Client: The target is Drosophila melanogaster guanine nucleotide-releasing factor 2 (C3G): KSLEIAEQMTLLDAELFTKIEIPEVLLFAKDQCEEKSPNLNKFTEHFNKMSYWARSKILRLQDAKEREKHVNKFIKIMKHLRKMNNYNSYLALLSALDSGPIRRLEWQKGITEEVRSFCALIDSSSSFRAYRQALAETNPPCIPYIGLILQDLTFVHVGNQDYLSKGVINFSKRWQQYNIIDNMKRFKKCAYPFRRNERIIRFFDNFKDFMGEEEMWQISEKIKPR

The starting minibinder is: SPEIQDALERLRQAIDKLEEALRELSKDPNDEAIYLLKWAIEILDQAIQRLQNGDPEAIRLLKLALEWIEIALEFDPNDERIKKLADELERIADELSRILKQ

Modelled complex:
């Protein structure tokens, strides 16, 4: 069941990821204008909705044992997502488990250790070295973490002049942009071989009724005061 | 080399045609495709300079220009002139790859 859920999350992510046009990504990295990147917006919005849905699902449960049961189910799903190279949904769920309102709750040592282990993959120290090494070893199909693609393109744009001097093009800038885009294009072209389950897909495509940040903190503080 | 001189002339003709296509798109509300085409033209100019000096990097620059043209086409896919020019540039890149590989 956790495997089927991971497969369907991945099919939906792949559908949204494939619709992203390359100019949208370049434009967003240049000026962060959401009006010119509608498909990218849908993809990043889905990432955020998934993360907030997971947080809400856990926090609505008043019984601590039920909360642990659901966290363990999310961990199983995340292990499947990692094996099928869906880094984007993996990180969406990880961001939920590592969020302040969730992380501060007292969890079994085993759960705390697994979440810490998962966080090692996306550790931002050394410019996400662990993630970049994992991605470099990854063969398609894959859904990469879109946030890092956007960050890399933004850094290339801001940190490099278009020209080194009058009439001399900065080819290093253009090569860096191309390499990032080329890698994204490679992953956009490769399909996952999973069979679609419309009931599950519609559930994830219609995330609704999740808590706001202040409500999550209030509930978290009721569960564990201070 | 007569083969390299032929390639240089064809590249110059392709650049002229790209600039003509760009002028017709000048009032296009889609400024991003225009930027990508301008990048490609600049890369092609540098490819010509490198080719004149026998620099094999010219082939990589030509292929880079082709990739940026293809990206611009994804934004405005119905421009047959640019599609035909991309095909011509690909043929030139293939020919140069054979010549310079020797």
């Amino acid at each position: 069941k956790s495997l089927e859920i991971a497969e369907q999350m991945t099919l939906l992510d792949a559908e949204l990821f494939t619709k992203i046009e390359i100019p949208e990504v370049l434009l967003f990295a240049k000026d962060q204008c959401e009006e010119k990147s509608p498909n990218l917006n849908k993809f990043t919005e889905h990432f955020n909705k998934m993360s907030y849905w997971a947080r809400s699902k856990i926090l609505r449960l008043q019984d601590a044992k039920e909360r642990e049961k659901h966290v363990n189910k999310f961990i199983k799903i995340m292990k499947h997502l990692r094996k099928m190279n869906n880094y984007n949904s993996y990180l969406a769920l990880l961001s939920a488990l590592d969020s302040g309102p969730i992380r501060r709750l007292e969890w079994q040592k085993g759960i705390t250790e697994e979440v810490r282990s998962f966080c090692a993959l996306i550790d931002s120290s050394s410019s996400f070295r662990a993630y970049r090494q994992a991605l470099a070893e990854t063969n398609p199909p894959c859904i990469p973490y879109i946030g890092l693609i956007l960050q890399d393109l933004t850094f290339v744009h801001v940190g490099n002049q278009d020209y080194l001097s009058k009439g001399v093009i900065n080819f290093s800038k253009r090569w860096q942009q191309y390499n990032i885009i080329d890698n994204m294009k490679r992953f956009k072209k490769c399909a996952y071989p999973f069979r679609r389950n419309e009931r599950i897909i519609r559930f994830f495509d219609n995330f609704k009724d999740f808590m706001g940040e202040e409500e999550m903190w209030q509930i978290s503080e009721k569960i564990k005061p201070r | 080399s007569p083969e390299i001189q032929d390639a240089l002339e064809r590249l110059r003709q392709a650049i002229d045609k790209l600039e003509e296509a760009l002028r017709e798109l000048s009032k296009d509300p889609n400024d991003e495709a225009i930027y990508l085409l301008k990048w490609a033209i600049e890369i092609l100019d540098q490819a010509i300079q490198r080719l004149q000096n026998g620099d094999p990097e010219a082939i990589r620059l030509l292929k880079l220009a082709l990739e940026w043209i293809e990206i611009a086409l994804e934004f405005d896919p119905n421009d047959e002139r640019i599609k035909k020019l991309a095909d011509e540039l690909e043929r030139i890149a293939d020919e140069l790859s054979r010549i310079l590989k020797q």

Consultant: Every structure and binding outcome here is predicted rather than measured.

Client: The first step is Leu64→Met + Glu74→Met, in the binder's third helix. What happens?

Consultant: The starting binder cannot be placed reliably on the target, so neither old residue has assignable contacts. Predicted binding is unchanged and remains poor. The two flexible methionines leave the placement just as uncertain, and the starting design stays as the parent sequence.

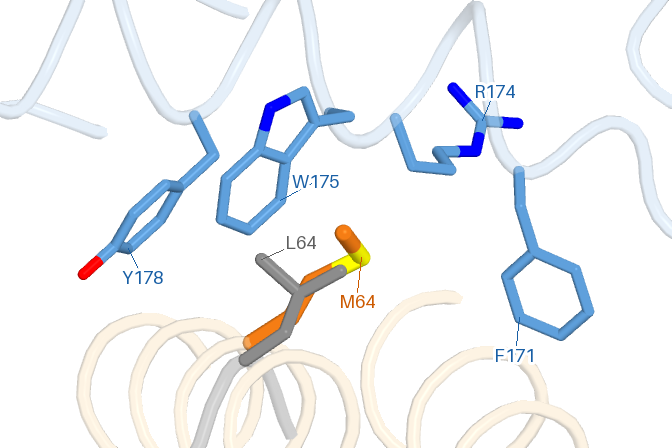
Binder swap Leu64→Met, with the old side chain in gray, the new one in orange, and target Phe171, Arg174, Trp175 and Tyr178 in blue. These views use one predicted model apiece and draw its polar contacts as dashes; the text goes by what most predictions agree on, which may be fewer bonds.

Client: What about Trp39→Asp + Glu57→Lys, in the second and third helices?

Consultant: Again there are no dependable contacts to start from, and predicted binding is as poor as before. Trading an aromatic ring for an acid and reversing a charge produces no settled complex, so neither swap is kept.

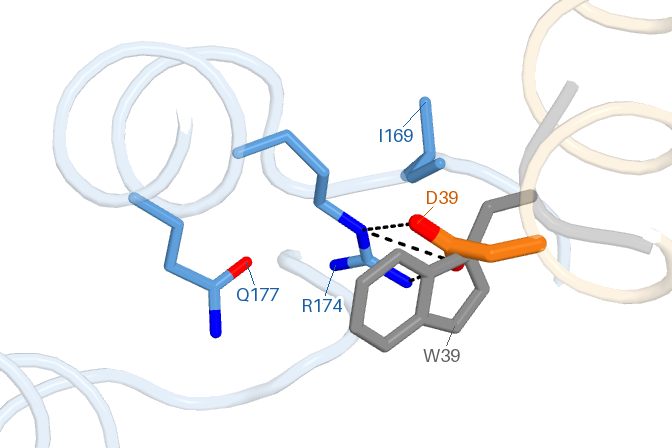
Binder swap Trp39→Asp, with target Ile169, Arg174 and Gln177.

Client: Next is Tyr35→Glu + Leu36→Met + Ile43→Met, all in the second helix.

Consultant: None of the old residues has a defined partner. Predicted binding is greatly improved. Binder Met43 now rests against target Phe171 and Arg174, Met36 grazes target Leu26, and Glu35 makes no consistent contact. A pliable methionine plausibly suits the aromatic ring and the arginine's hydrocarbon stem, but the swaps arrive together, so none can take sole credit. All three enter the parent sequence.

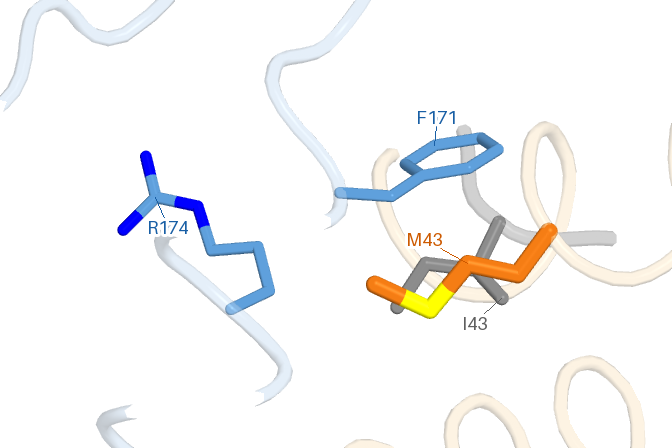
Binder swap Ile43→Met, with target Phe171 and Arg174.

Client: How does Glu20→Lys + Glu67→Leu + Ile71→Leu fare?

Consultant: Binder Glu20, in the first helix, has no regular partner on the target. In the third helix, Glu67 lies against target Tyr178 and forms a salt bridge with Lys185, though it is near the like-charged Asp182. Binder Ile71 touches target Ile22 and Ile181.

This step is expected to reduce affinity. Leu67 keeps target Tyr178 without the salt bridge, Leu71 keeps target Ile22 but loses Ile181, and Lys20 stays out of contact. Binder Met43 also loses target Phe171, although new polar contacts appear elsewhere. Isoleucine's branching may fit position 71 better, but the cause is not isolated. The parent sequence stands.

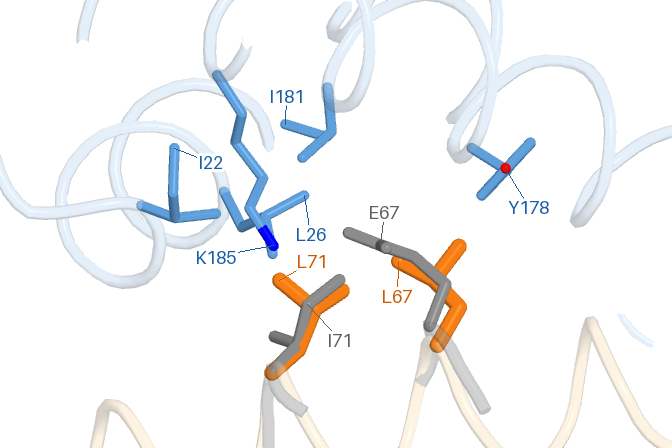
Binder swaps Ile71→Leu + Glu67→Leu, with target Ile22, Leu26, Tyr178, Ile181 and Lys185.

Client: And Gln13→Glu alone?

Consultant: Gln13 sits in the binder's first helix with no lasting target contact. Predicted binding is essentially unchanged. The glutamate finds no partner either, which probably explains why the added charge matters little, despite some shifts in packing elsewhere. The swap is dropped.

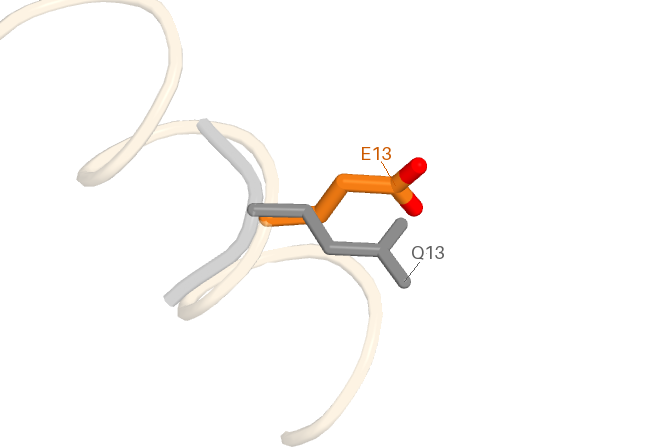
Binder swap Gln13→Glu, with no target residue near enough to draw.

Client: Suppose it is paired, as Gln13→Glu + Lys17→Gln?

Consultant: Binder Lys17 shares that helix and also does not engage the target. Expected affinity stays about level. Neither new residue makes contact. Elsewhere, hydrogen bonds form to target Tyr178 and the backbone of Arg174, while binder Arg60 leaves target Trp175, apparently with no net benefit. The pair is not carried forward.

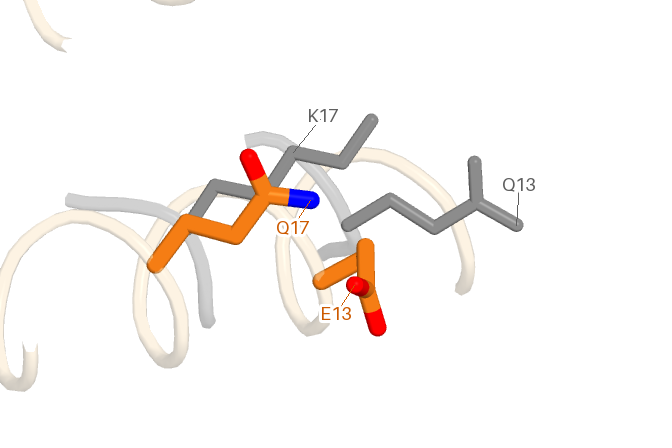
Binder swaps Gln13→Glu + Lys17→Gln, with no target residue close enough to show.

Client: What does Glu67→Met do?

Consultant: Binder Glu67 is the acid lying against target Tyr178, paired with Lys185 but close to Asp182. Replacing it is expected to enhance affinity greatly. Met67 keeps target Tyr178 and adds Ile181, giving up both the salt bridge and the like-charge encounter. This lone swap owns the effect. The likely reason is that a nonpolar chain suits the tyrosine and isoleucine surface and avoids repulsion, which together outweigh the lost ion pair. Met67 joins the parent sequence.

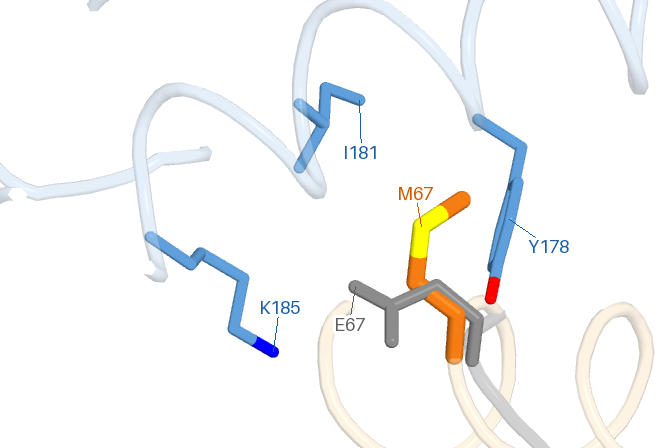
Binder swap Glu67→Met, with target Tyr178, Ile181 and Lys185.

Client: Then comes Glu9→Arg + Gln13→Glu + Met67→Leu.

Consultant: The two first-helix residues have no stable target contact, while Met67 covers target Tyr178 and Ile181. There is no appreciable change in predicted binding. Leu67 holds both partners and also touches target Lys185, Arg9 and Glu13 remain unengaged, and binder Glu32 loses its salt bridge to target Lys30. Leucine seems a comparable nonpolar filler here, but the parent sequence stays as it is.

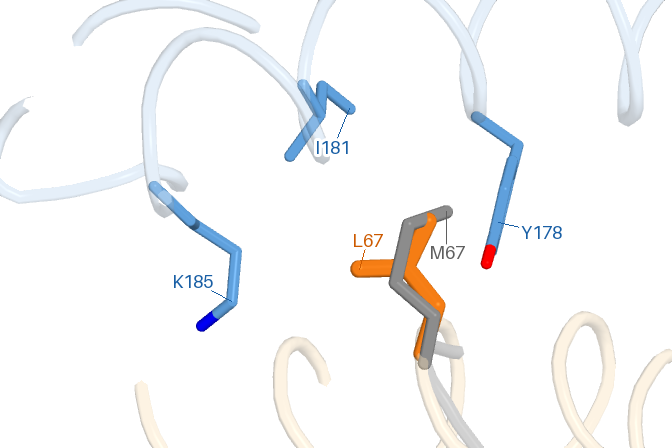
Binder swap Met67→Leu, with target Tyr178, Ile181 and Lys185.

Client: What of Arg12→Lys + Met43→Phe + Asn78→Arg?

Consultant: Binder Arg12, in the first helix, and Asn78, in a loop, lack steady partners, whereas Met43 meets target Phe171 and Arg174. Predicted binding is reduced. Phe43 retains both and adds target Ile169, and the other new residues make no contact. However, binder Glu32 loses target Leu27 and Lys30, and binder Leu61 loses target Phe171. Those losses may matter, though they cannot be traced to one swap. All three are set aside.

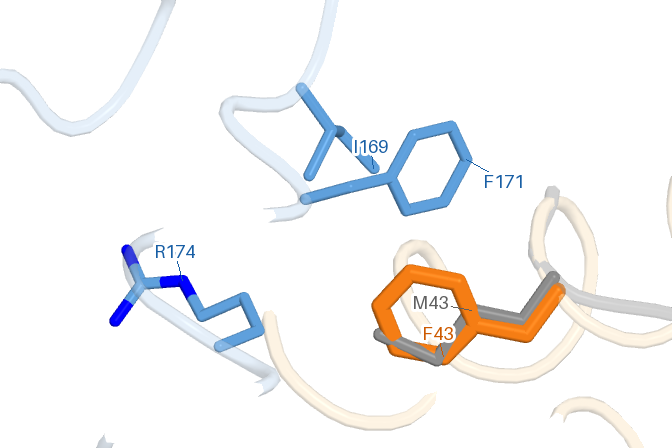
Binder swap Met43→Phe, with target Ile169, Phe171 and Arg174.

Client: How about Glu9→Arg + Ala14→Arg + Met67→Leu?

Consultant: Glu9 and Ala14, in the binder's first helix, do not engage the target, and Met67 still touches target Tyr178 and Ile181. Predicted binding is improved. Leu67 again adds target Lys185, while neither arginine makes steady contact. Binder Leu64 gains target Arg174, binder Trp68 gains target Leu26, and binder Glu74 trades a hydrogen bond to the backbone of target Ile22 for a salt bridge with Lys185.

The similar step with Gln13→Glu instead of Ala14→Arg is neutral, which hints at an indirect role for Arg14, but its contacts offer no explanation. All three swaps pass into the parent sequence.

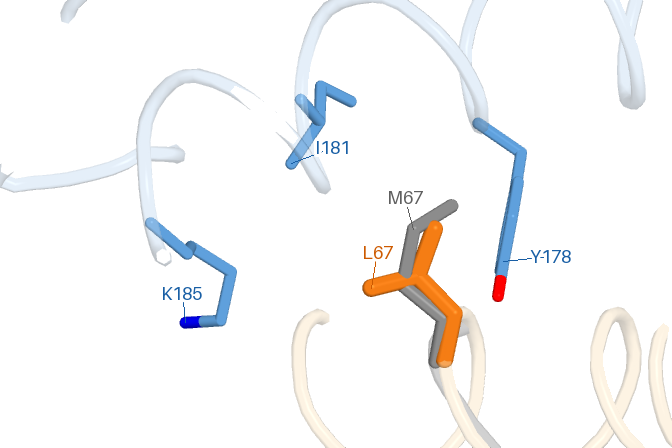
Binder swap Met67→Leu, with target Tyr178, Ile181 and Lys185.

Client: What follows from Ala21→Glu?

Consultant: Binder Ala21 is another first-helix residue without a target partner. Modelled affinity is about the same. Glu21 has no partner either, and the small rearrangements elsewhere seem to make little difference. The alanine stays.

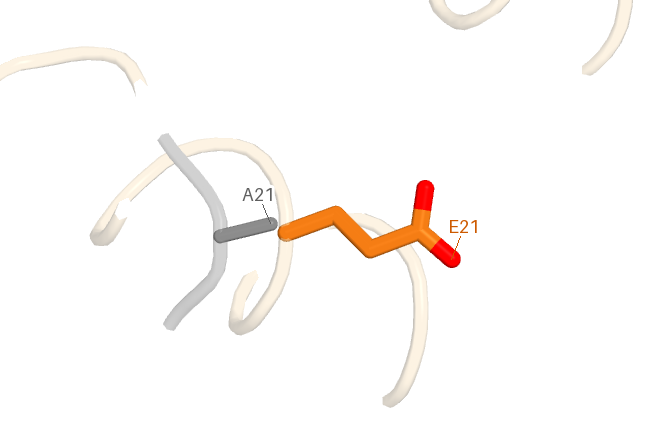
Binder swap Ala21→Glu, with no target residue within drawing range.

Client: Now take Arg60→Asp + Leu67→Glu + Ile71→Phe, along the third helix.

Consultant: Arg60 leans on target Trp175, Leu67 on target Tyr178, Ile181 and Lys185, and Ile71 on target Ile22, Leu26 and Ile181. The combination is expected to reduce affinity sharply. Asp60 loses the tryptophan, Glu67 retains only the tyrosine, and Phe71 loses target Leu26.

Aspartate is probably too short to cover the ring, and phenylalanine may fit the aliphatic patch awkwardly. Glutamate at 67 restores the residue that fares much worse than methionine in the single swap, making it a strong suspect, though the shares cannot be separated. None is kept.

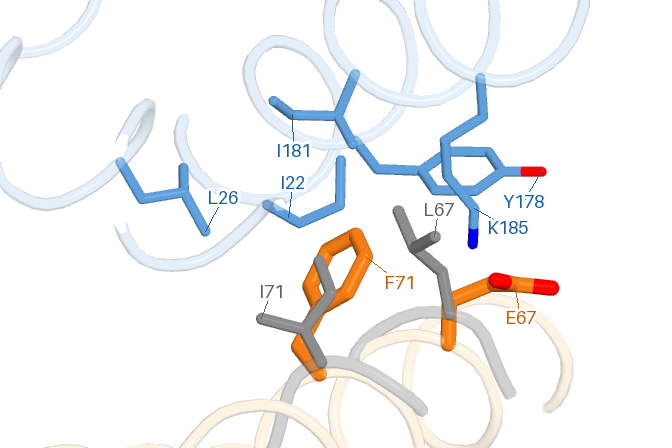
Binder swaps Ile71→Phe + Leu67→Glu, with target Ile22, Leu26, Tyr178, Ile181 and Lys185.

Client: And Ile15→Leu + Glu20→Lys?

Consultant: Both sit in the binder's first helix without persistent target contacts. The step leaves predicted binding roughly unchanged. The replacements also stay out of contact, and although binder Trp68 and Ile71 slip off target Leu26, that appears tolerable here. The parent sequence is retained.

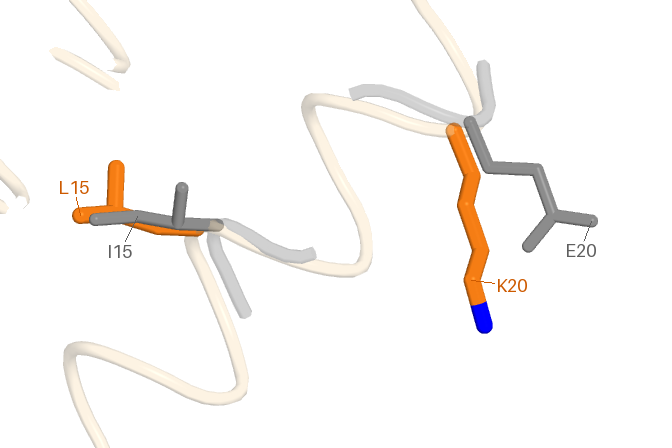
Binder swaps Ile15→Leu + Glu20→Lys, with no target residue near enough to appear.

Client: What happens with Met43→Phe by itself?

Consultant: Met43 lies against target Phe171 and Arg174. Predicted binding is effectively unchanged. Phe43 keeps the arginine and exchanges target Phe171 for Ile169. Binder Gln46 also leaves Phe171, while binder Glu57 and Arg60 pick it up. The site seems to accept either hydrophobic residue, so the earlier loss involving Phe43 may reflect its companion swaps or the different parent sequence. Methionine stays.

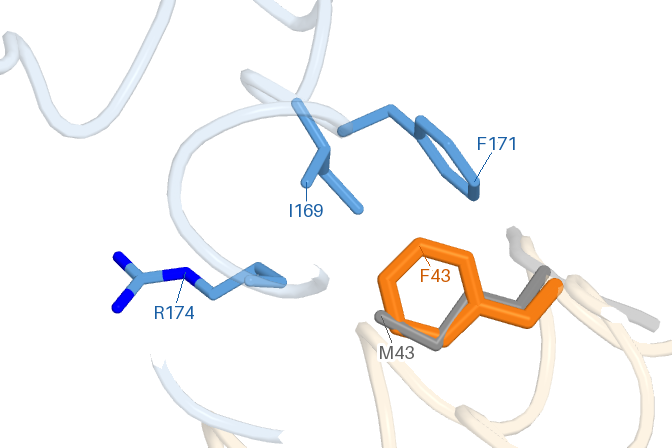
Binder swap Met43→Phe, with target Ile169, Phe171 and Arg174.

Client: Which design comes out best overall?

Consultant: It carries Glu9→Arg + Ala14→Arg + Tyr35→Glu + Leu36→Met + Ile43→Met + Glu67→Leu. Its predicted binding is greatly improved over the start, with moderate confidence in the interface. Its sequence is: SPEIQDALRRLRQRIDKLEEALRELSKDPNDEAIEMLKWAIEMLDQAIQRLQNGDPEAIRLLKLALLWIEIALEFDPNDERIKKLADELERIADELSRILKQ

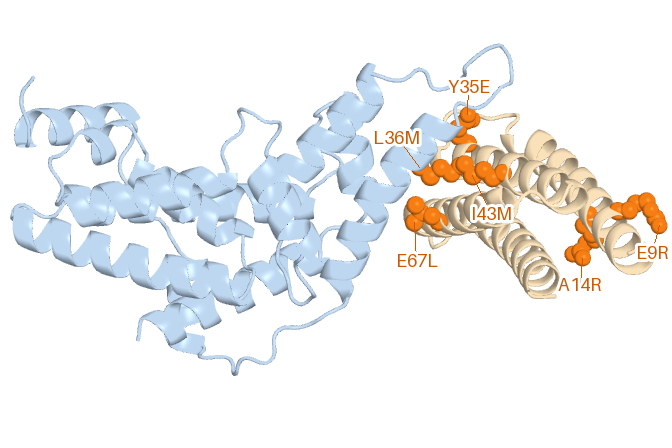
The whole final complex, with the target in pale blue, the binder in pale orange and side chains that differ from the start as orange spheres.

Client: So what does this target want from a binder?

Consultant: The predictions favor a largely nonpolar face built from the binder's second and third helices. The clearest preference is for methionine or leucine at 67, against target Tyr178 and Ile181. Methionine or phenylalanine suits 43, beside target Arg174. Isoleucine at 71, among target Ile22, Leu26 and Ile181, and a long side chain at 60, over target Trp175, look worth keeping, although that evidence comes from combined swaps.

In the final model, binder Trp39, Leu64, Trp68 and Phe75 extend the hydrophobic face. Binder Glu32 pairs with target Lys30, Glu70 and Glu74 pair with target Lys185, and Glu35 hydrogen-bonds to target Tyr163, though none of these is tested alone. First-helix swaps make no steady contacts, so any effect is probably indirect. Above all, the predictions favor keeping an acid out of position 67, near target Asp182, even when it offers a salt bridge.